The target is the bacterial ribonuclease VapC: MIVLDTSVISEIFRPSPEPRVVEWLVSLTGDVAITSIALAELLAGVRRLPDGRRKDELAQRIGEAIAPYRGSRSVLAFDDDAAERYAEVLVSREAAGAPVGTAEAQIAAICLAHGATCATRNVKDFQHTGVELVDPWKGDA

The starting binder is a nanobody: DVQLVESGGGLVQPGGSLRLSCAASESYIFGFLAAWYRQGPGEQRELVAVILFGDSTYYADSVKGRFTISRDNAKNMVYLLMSNLRPEDTAVYYCNRGATSPWGQGTQVTVSS

Predicted starting complex, target first:
Amino acid sequence: MIVLDTSVISEIFRPSPEPRVVEWLVSLTGDVAITSIALAELLAGVRRLPDGRRKDELAQRIGEAIAPYRGSRSVLAFDDDAAERYAEVLVSREAAGAPVGTAEAQIAAICLAHGATCATRNVKDFQHTGVELVDPWKGDA
Amino acid sequence: DVQLVESGGGLVQPGGSLRLSCAASESYIFGFLAAWYRQGPGEQRELVAVILFGDSTYYADSVKGRFTISRDNAKNMVYLLMSNLRPEDTAVYYCNRGATSPWGQGTQVTVSS
């Protein structure tokens, strides 16, 4: 299972996504999901846009895109299993002298609870969390 | 059980047009992307077109400007409009969300002079 963080999701919604990221995404052989945390960040980001047509259109596109997948394995919740992994992530990052942001810790915890790899542009934000990482902007091996 | 059903293929002359359709049995199948692939005789399956759930599109160089991918999320449908068809476009066409779901039967497109 591959979990897309907010950086990858934001790229998907750009008018002209980076071709390397698109090619990587279509090469995947496992299930693809997002977290409810990354979804919340995406929705909050849209609400912070200036009022107008761009904001309204983007909000509608996101809502339409997600609505069929609510309650499915395409959107992963922060549940009690994830809560146990979250406590481990916080302590591990503190021990490494590299405090983690709340959203990153929650995303990492959800990934660990599902045995998932986290796809992100911001690999440094997830180091020492125990989660397996991939950067889609880097070429394939 | 998850199923993908491709349709709209057929025999067409060079320069002709076809519209392929893809129906999915469940809405989550197309997740964050939907794509069309094709496989010619003795060839590997190759990516043709992608539509991301933000409606951004990507095309293989060999079809860019001739093919248009689109979708209807309310109907769980993905489409491929093929224009100015060439003999090289002869293949079985498949839809998927990457290579992650079971492949459907595909739909044969034959472009003959």
């Amino acid at each position: 299972m591959i979990v897309l963080d907010t950086s990858v999701i934001s790229e998907i919604f750009r008018p002209s996504p980076e071709p390397r990221v698109v090619e990587w995404l279509v090469s995947l052989t496992g299930d693809v999901a997002i977290t409810s945390i990354a979804l919340a960040e995406l929705l909050a980001g849209v609400r912070r846009l200036p009022d107008g047509r761009r904001k309204d259109e983007l909000a509608q596109r996101i809502g339409e895109a997600i609505a069929p997948y609510r309650g499915s394995r395409s959107v992963l919740a922060f549940d009690d299993d994830a809560a146990e992994r979250y406590a481990e992530v916080l302590v591990s990052r503190e021990a490494a002298g590299a405090p983690v942001g709340t959203a990153e810790a929650q995303i990492a915890a959800i990934c660990l609870a599902h045995g998932a790899t986290c796809a992100t542009r911001n690999v440094k934000d997830f180091q020492h969390t125990g989660v397996e990482l991939v950067d889609p902007w880097k070429g394939d091996a | 059980d998850v199923q993908l059903v491709e349709s709209g293929g057929g025999l067409v002359q060079p320069g002709g047009s076809l519209r392929l359709s893809c129906a999915a049995s469940e809405s989550y199948i197309f997740g964050f992307l939907a794509a069309w692939y094709r496989q010619g005789p003795g060839e590997q399956r190759e990516l043709v077109a992608v539509i991301l759930f933000g409606d951004s599109t990507y095309y293989a160089d060999s079809v860019k400007g001739r093919f248009t991918i689109s979708r209807d999320n309310a109907k769980n449908m993905v489409y491929l409009l093929m224009s100015n068809l060439r003999p090289e476009d002869t293949a079985v066409y498949y839809c998927n969300r990457g290579a992650t779901s079971p492949w459907g039967q595909g739909t044969q497109v034959t472009v003959s002079s």

The site is largely helical, with hydrophobic target residues such as Ile12, Phe13, Val22, Leu25 and Val26 alongside Glu23, Arg61, Tyr69 and a loop containing Leu28 and Thr29. At the start, the binder's CDR1 meets target Leu25, Val26 and Tyr69, CDR2 covers target Ile12, Phe13 and Val22, and CDR3 lies by the loop. Residues are numbered sequentially along each chain, not by an antibody scheme.

All structures and binding changes here are computed, and none is confirmed by experiment. Each trial alters the incumbent, the best design so far.

## Trial 1: positions 28, 58 and 98

Is the binder predicted to improve with alanine in place of Tyr28, isoleucine in place of Tyr58 and valine in place of Gly98?

Result: No, it is predicted to be comparable, and the incumbent stays. Ala28 gives up packing against target Tyr69, while Ile58 keeps target Val22 but loses the hydrogen bond to target Glu23. Val98 reaches target Val32, and the binder shifts, trading other contacts. Gains and losses may cancel.

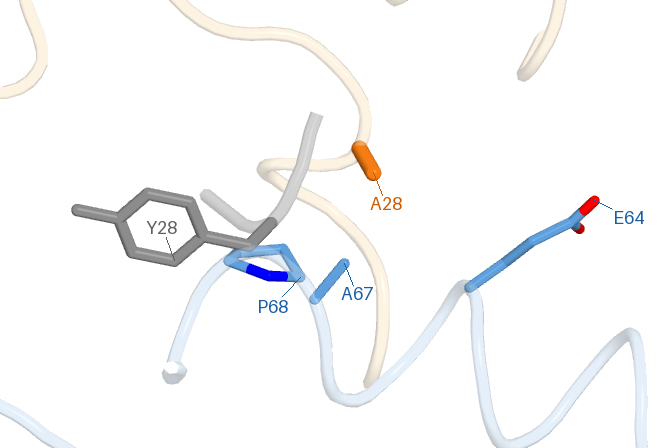
Alanine (orange) in place of Tyr28 (gray, overlaid on the new pose), near target Glu64, Ala67 and Pro68 (blue). Only one of the repeated predictions is pictured each time, with dashes for its possible hydrogen bonds; the text counts only contacts that most of the models share.

## Trial 2: positions 31, 52 and 53

With alanine in place of Gly31, arginine in place of Leu52 and isoleucine in place of Phe53, how well does the nanobody bind?

Result: Probably less well than before, so the swaps are dropped. In the incumbent, Gly31's backbone bonds to target Tyr69, Leu52 rests on target Ile12 and Pro17, and Phe53 on target Phe13 and Ala65. The variant cannot be placed reliably. A charge may suit this nonpolar patch poorly, but no single swap can be blamed.

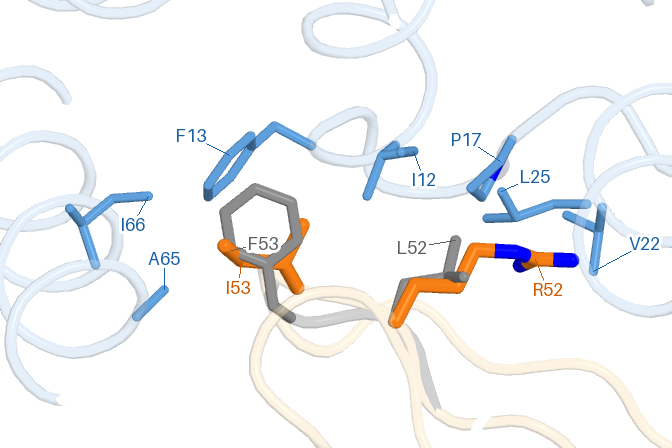
Arginine in place of Leu52 and isoleucine in place of Phe53, overlaid on the earlier pose near target Ile12, Phe13 and Pro17.

## Trial 3: position 52

Does phenylalanine in place of Leu52 reduce affinity?

Result: No, predicted affinity rises greatly, and this becomes the incumbent. Leucine touches target Ile12 and Pro17; the ring keeps Ile12 and reaches Val22 and Leu25, probably filling the hydrophobic surface more fully. The pose shifts: binder Phe32 leaves target Ile34 for Leu4 and Leu25, binder Ser56 settles against target Ile12, and binder Tyr28 leaves target Tyr69.

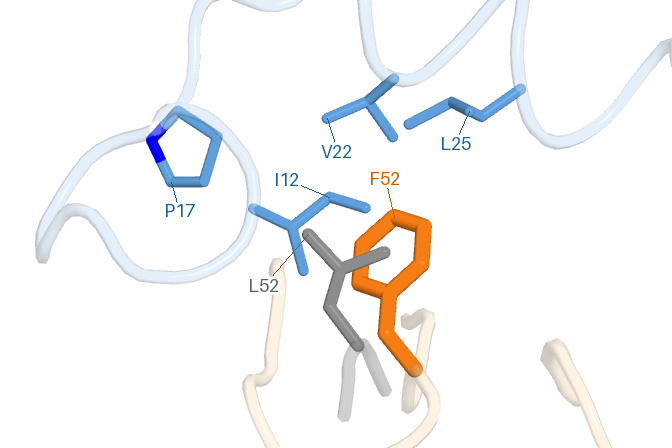
Phenylalanine in place of Leu52, among target Ile12, Pro17, Val22 and Leu25.

## Trial 4: positions 33, 56 and 100

True or false: threonine in place of Leu33, proline in place of Ser56 and valine in place of Thr100 together loosen binding.

Result: True, predicted binding is far weaker, and the incumbent stands. Its Leu33 lies against target Leu25 and Val26, Ser56 hydrogen-bonds to target Arg61 and Ile12's backbone, and Thr100 touches target Thr29. No dependable pose emerges for the variant. Losing leucine's bulk or serine's hydroxyl could each matter.

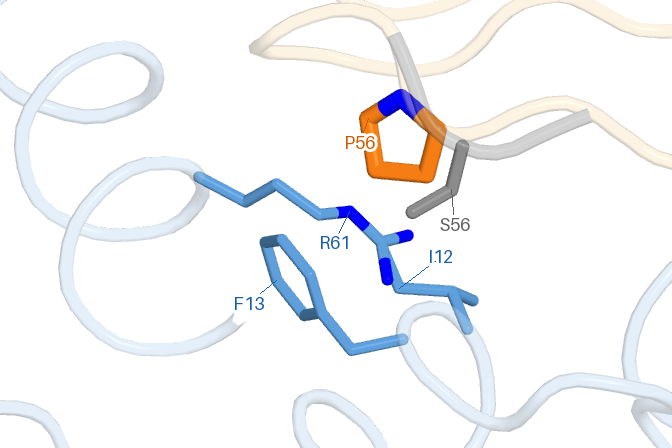
Proline in place of Ser56, near target Ile12, Phe13 and Arg61.

## Trial 5: position 50

Is leucine in place of Val50 predicted to make a better binder?

Result: No, it is predicted to be much worse and is discarded. Valine sits against target Val26, whereas with leucine the binder's placement becomes uncertain. Both are hydrophobic, which suggests that valine's compact shape matters.

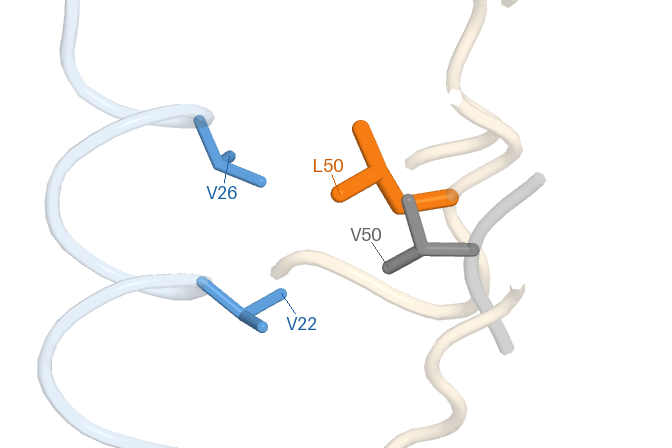
Leucine in place of Val50, beside target Val22 and Val26.

## Trial 6: position 32

With tyrosine in place of Phe32, how well does the nanobody bind?

Result: Far less well, by prediction, so phenylalanine stays. Its ring nestles among target Leu4, Ile12, Leu25 and Val32. Tyrosine holds no consistent contact, and binder Ala99 loses its backbone bond to target Val26. The added hydroxyl is probably costly to bury among nonpolar side chains.

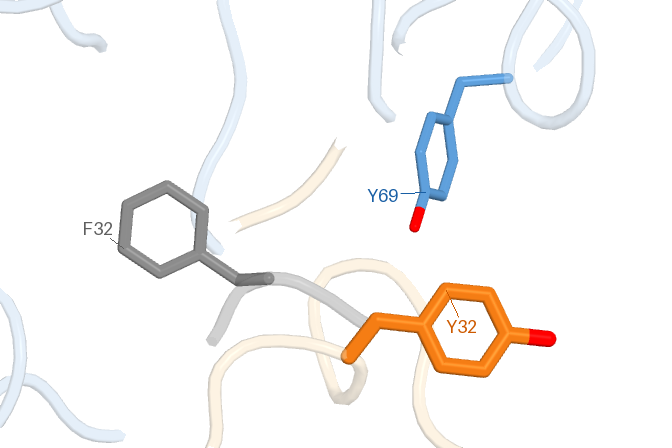
Tyrosine in place of Phe32, with the old binder overlaid on the new pose near target Tyr69.

## Trial 7: position 56

Does leucine in place of Ser56 reduce affinity?

Result: Yes, computed affinity falls sharply, and the swap is dropped. Serine fits against target Ile12 and hydrogen-bonds to its backbone and to target Arg61. Leucine's larger side chain cannot form hydrogen bonds, which may be why the variant finds no convincing pose.

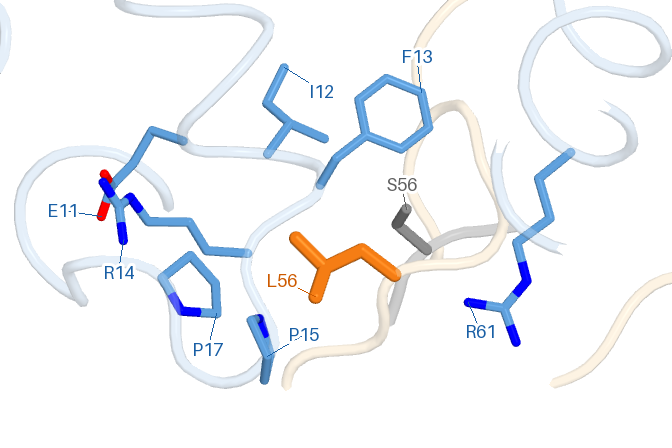
Leucine in place of Ser56, near target Ile12, Pro17 and Arg61.

## Trial 8: position 32

True or false: with lysine in place of Phe32, the nanobody binds less tightly than the incumbent.

Result: True, modelled binding is much looser, and the incumbent remains. Lysine lies against target Tyr69 instead of the hydrophobic cluster, plausibly to avoid burying its charge. Binder Leu33 also loses target Leu25, and binder Ser56 loses target Ile12, although binder Tyr37 gains target Val26.

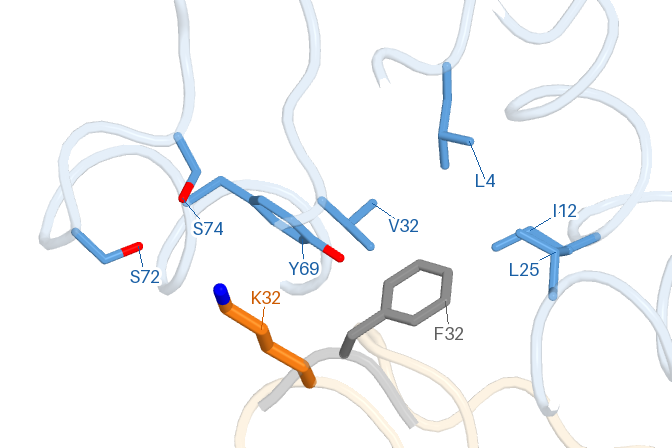
Lysine in place of Phe32, with target Leu4, Ile12, Leu25, Val32 and Tyr69.

## Trial 9: position 98

Is threonine in place of Gly98 predicted to make a better binder?

Result: No, the two are predicted to be comparable, so glycine stays. Glycine only grazes target Val26, while threonine rests against target Leu28. That added contact brings no evident benefit, and the contacts do not show why.

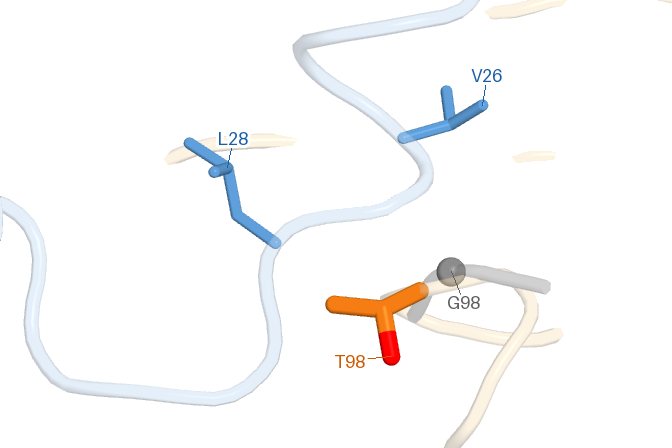
Threonine in place of Gly98, beside target Val26 and Leu28.

## Trial 10: positions 31, 98 and 99

With arginine in place of Gly31, serine in place of Gly98 and arginine in place of Ala99, how well does the nanobody bind?

Result: It is expected to bind better, and all three swaps carry forward. Arg31 keeps the backbone bond to target Tyr69 and adds packing against it. Ser98 hydrogen-bonds to the backbone of target Val26 and Leu28. Arg99 retains alanine's backbone bond to target Val26 and adds a salt bridge with target Glu23. Any of these could contribute.

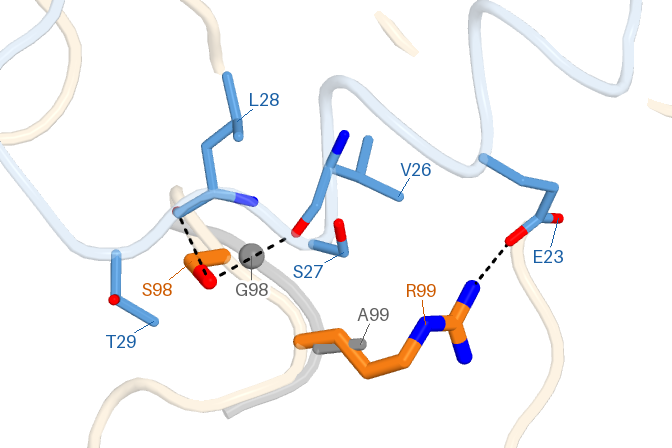
Serine in place of Gly98 and arginine in place of Ala99, near target Glu23, Val26 and Leu28.

## Trial 11: position 32

Does isoleucine in place of Phe32 reduce affinity?

Result: Yes, predicted affinity drops steeply, and the swap is discarded. Isoleucine keeps target Val32 but loses Leu4, Ile12 and Leu25, and binder Phe53 also parts from target Ile12. Hydrophobicity alone seems insufficient without the ring's reach.

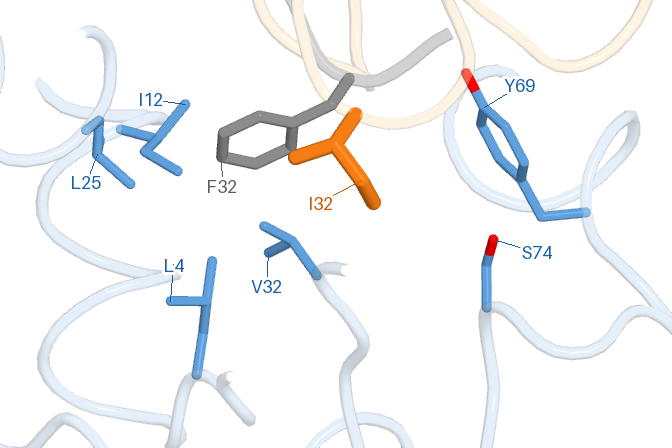
Isoleucine in place of Phe32, with target Leu4, Ile12, Leu25 and Val32.

## Trial 12: position 32

True or false: in the present incumbent, tyrosine in place of Phe32 loosens binding.

Result: True, predicted binding is weaker, so phenylalanine remains. This time tyrosine touches target Leu25 and Val32, hydrogen-bonds to Leu25's backbone, and bonds through its own backbone to target Tyr69. It loses target Leu4 and Ile12, however, and the polar bonds apparently do not compensate.

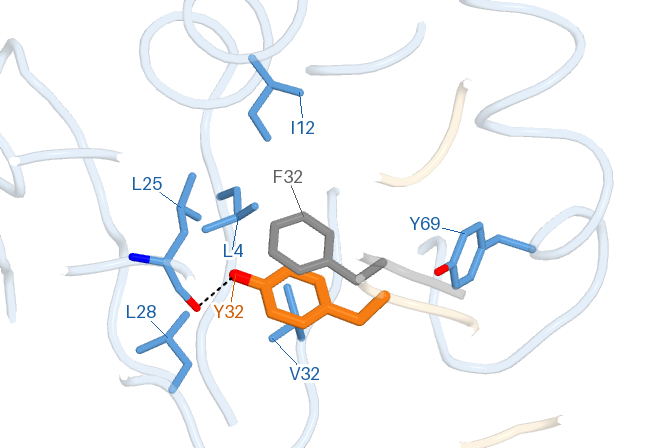
Tyrosine in place of Phe32, with target Leu4, Ile12, Leu25, Val32 and Tyr69.

## Trial 13: position 50

Is asparagine in place of Val50 predicted to make a better binder?

Result: No, it is predicted to be far worse, and valine stays. The variant has no trustworthy pose to inspect, but a polar amide is probably a poor substitute for valine's compact hydrocarbon against target Val26.

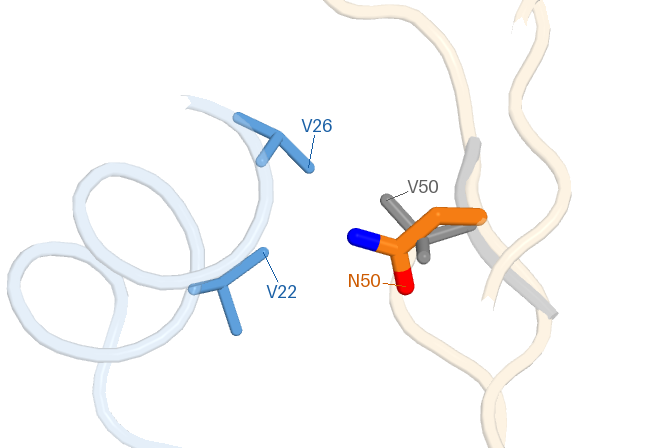
Asparagine in place of Val50, overlaid on the earlier pose beside target Val22 and Val26.

## Trial 14: position 99

With glutamine in place of Arg99, how well does the nanobody bind?

Result: About as well as before, by prediction, so arginine stays. Glutamine merely brushes target Val26, losing both the backbone bond there and the salt bridge with target Glu23. Those bonds may add little net benefit, as is common when water competes for polar groups.

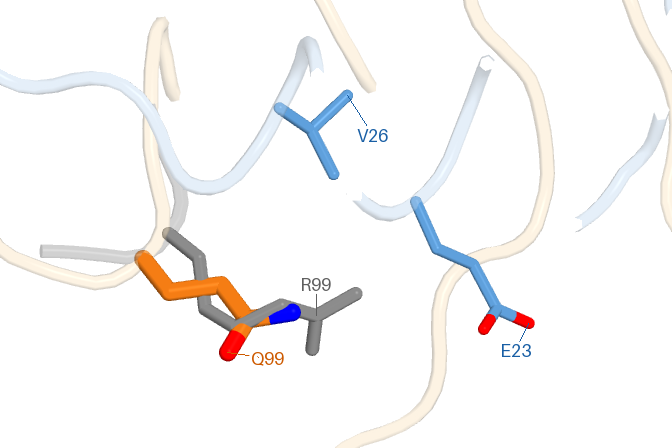
Glutamine in place of Arg99, near target Glu23 and Val26.

## Trial 15: position 100

Does asparagine in place of Thr100 reduce affinity?

Result: No, computed affinity increases, making this the incumbent. Threonine's packing against target Thr29 gives way to a hydrogen bond with the backbone of target Ser27, and binder Ser98 gains a bond to that backbone too. The amide seems well suited to the main-chain groups available here.

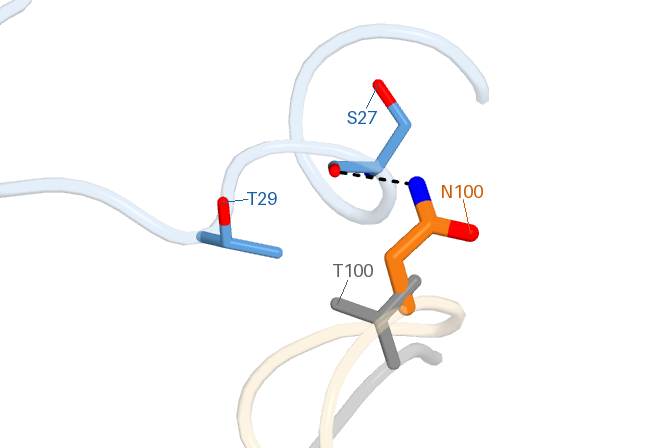
Asparagine in place of Thr100, beside target Ser27 and Thr29.

## Trial 16: position 54

True or false: with tyrosine in place of Gly54, the nanobody binds less tightly than the incumbent.

Result: True, modelled binding is weaker, and glycine stays. Glycine skims target Arg61 and Ala65, whereas tyrosine presses against target Phe13, Ala65 and Ile66. Meanwhile binder Phe53 loses target Ile12, Phe13 and Ala65, so the new ring appears to displace a useful neighbour.

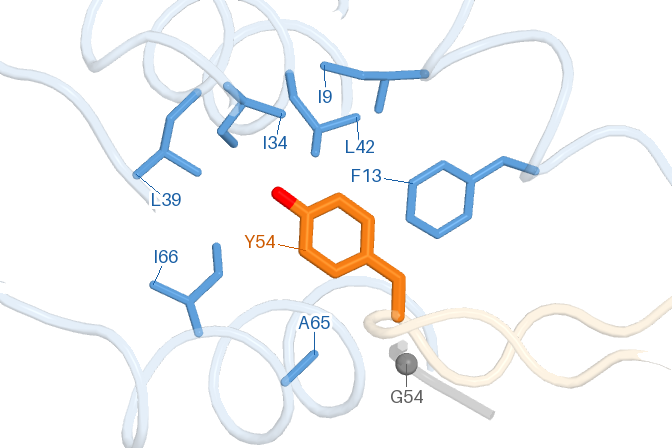
Tyrosine in place of Gly54, near target Phe13, Ala65 and Ile66.

## Which design comes out best?

The best design carries Arg31, Phe52, Ser98, Arg99 and Asn100 from trials 3, 10 and 15. It is predicted to bind far better than the start, with a confidently modelled interface.

Its sequence is: DVQLVESGGGLVQPGGSLRLSCAASESYIFRFLAAWYRQGPGEQRELVAVIFFGDSTYYADSVKGRFTISRDNAKNMVYLLMSNLRPEDTAVYYCNRSRNSPWGQGTQVTVSS

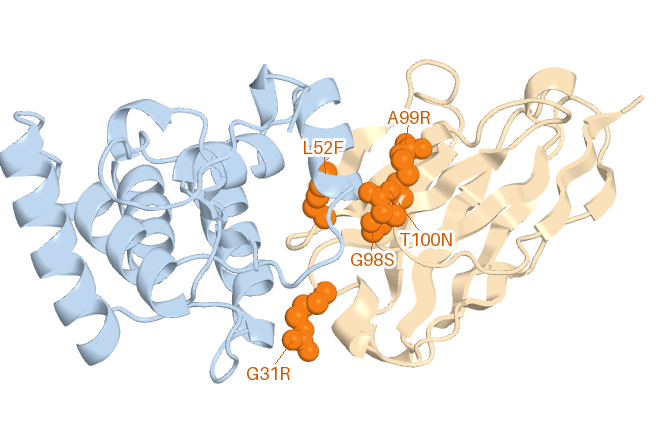
The final complex, with the target pale blue, the binder pale orange and the changed side chains as orange spheres.

## What does VapC want from a binder?

The predictions favor a hydrophobic core with phenylalanine at binder positions 32 and 52, together covering target Leu4, Ile12, Val22, Leu25 and Val32. Phe52 gives a large predicted gain on its own, and compact Val50 suits target Val26. Binder Leu33 and Phe53 extend this core, though neither is tested alone.

Around the core, they favor small polar side chains that reach the target's backbone: binder Ser56 at target Ile12, binder Asn100 at target Ser27, and possibly binder Ser98 along target Val26 to Leu28. The shares of binder Ser98 and Arg31 remain unresolved, and Arg99's salt bridge looks dispensable.

They disfavor tyrosine, lysine or isoleucine at binder position 32, leucine or asparagine at 50, leucine at 56, and tyrosine at 54, where new contacts come at a neighbour's expense.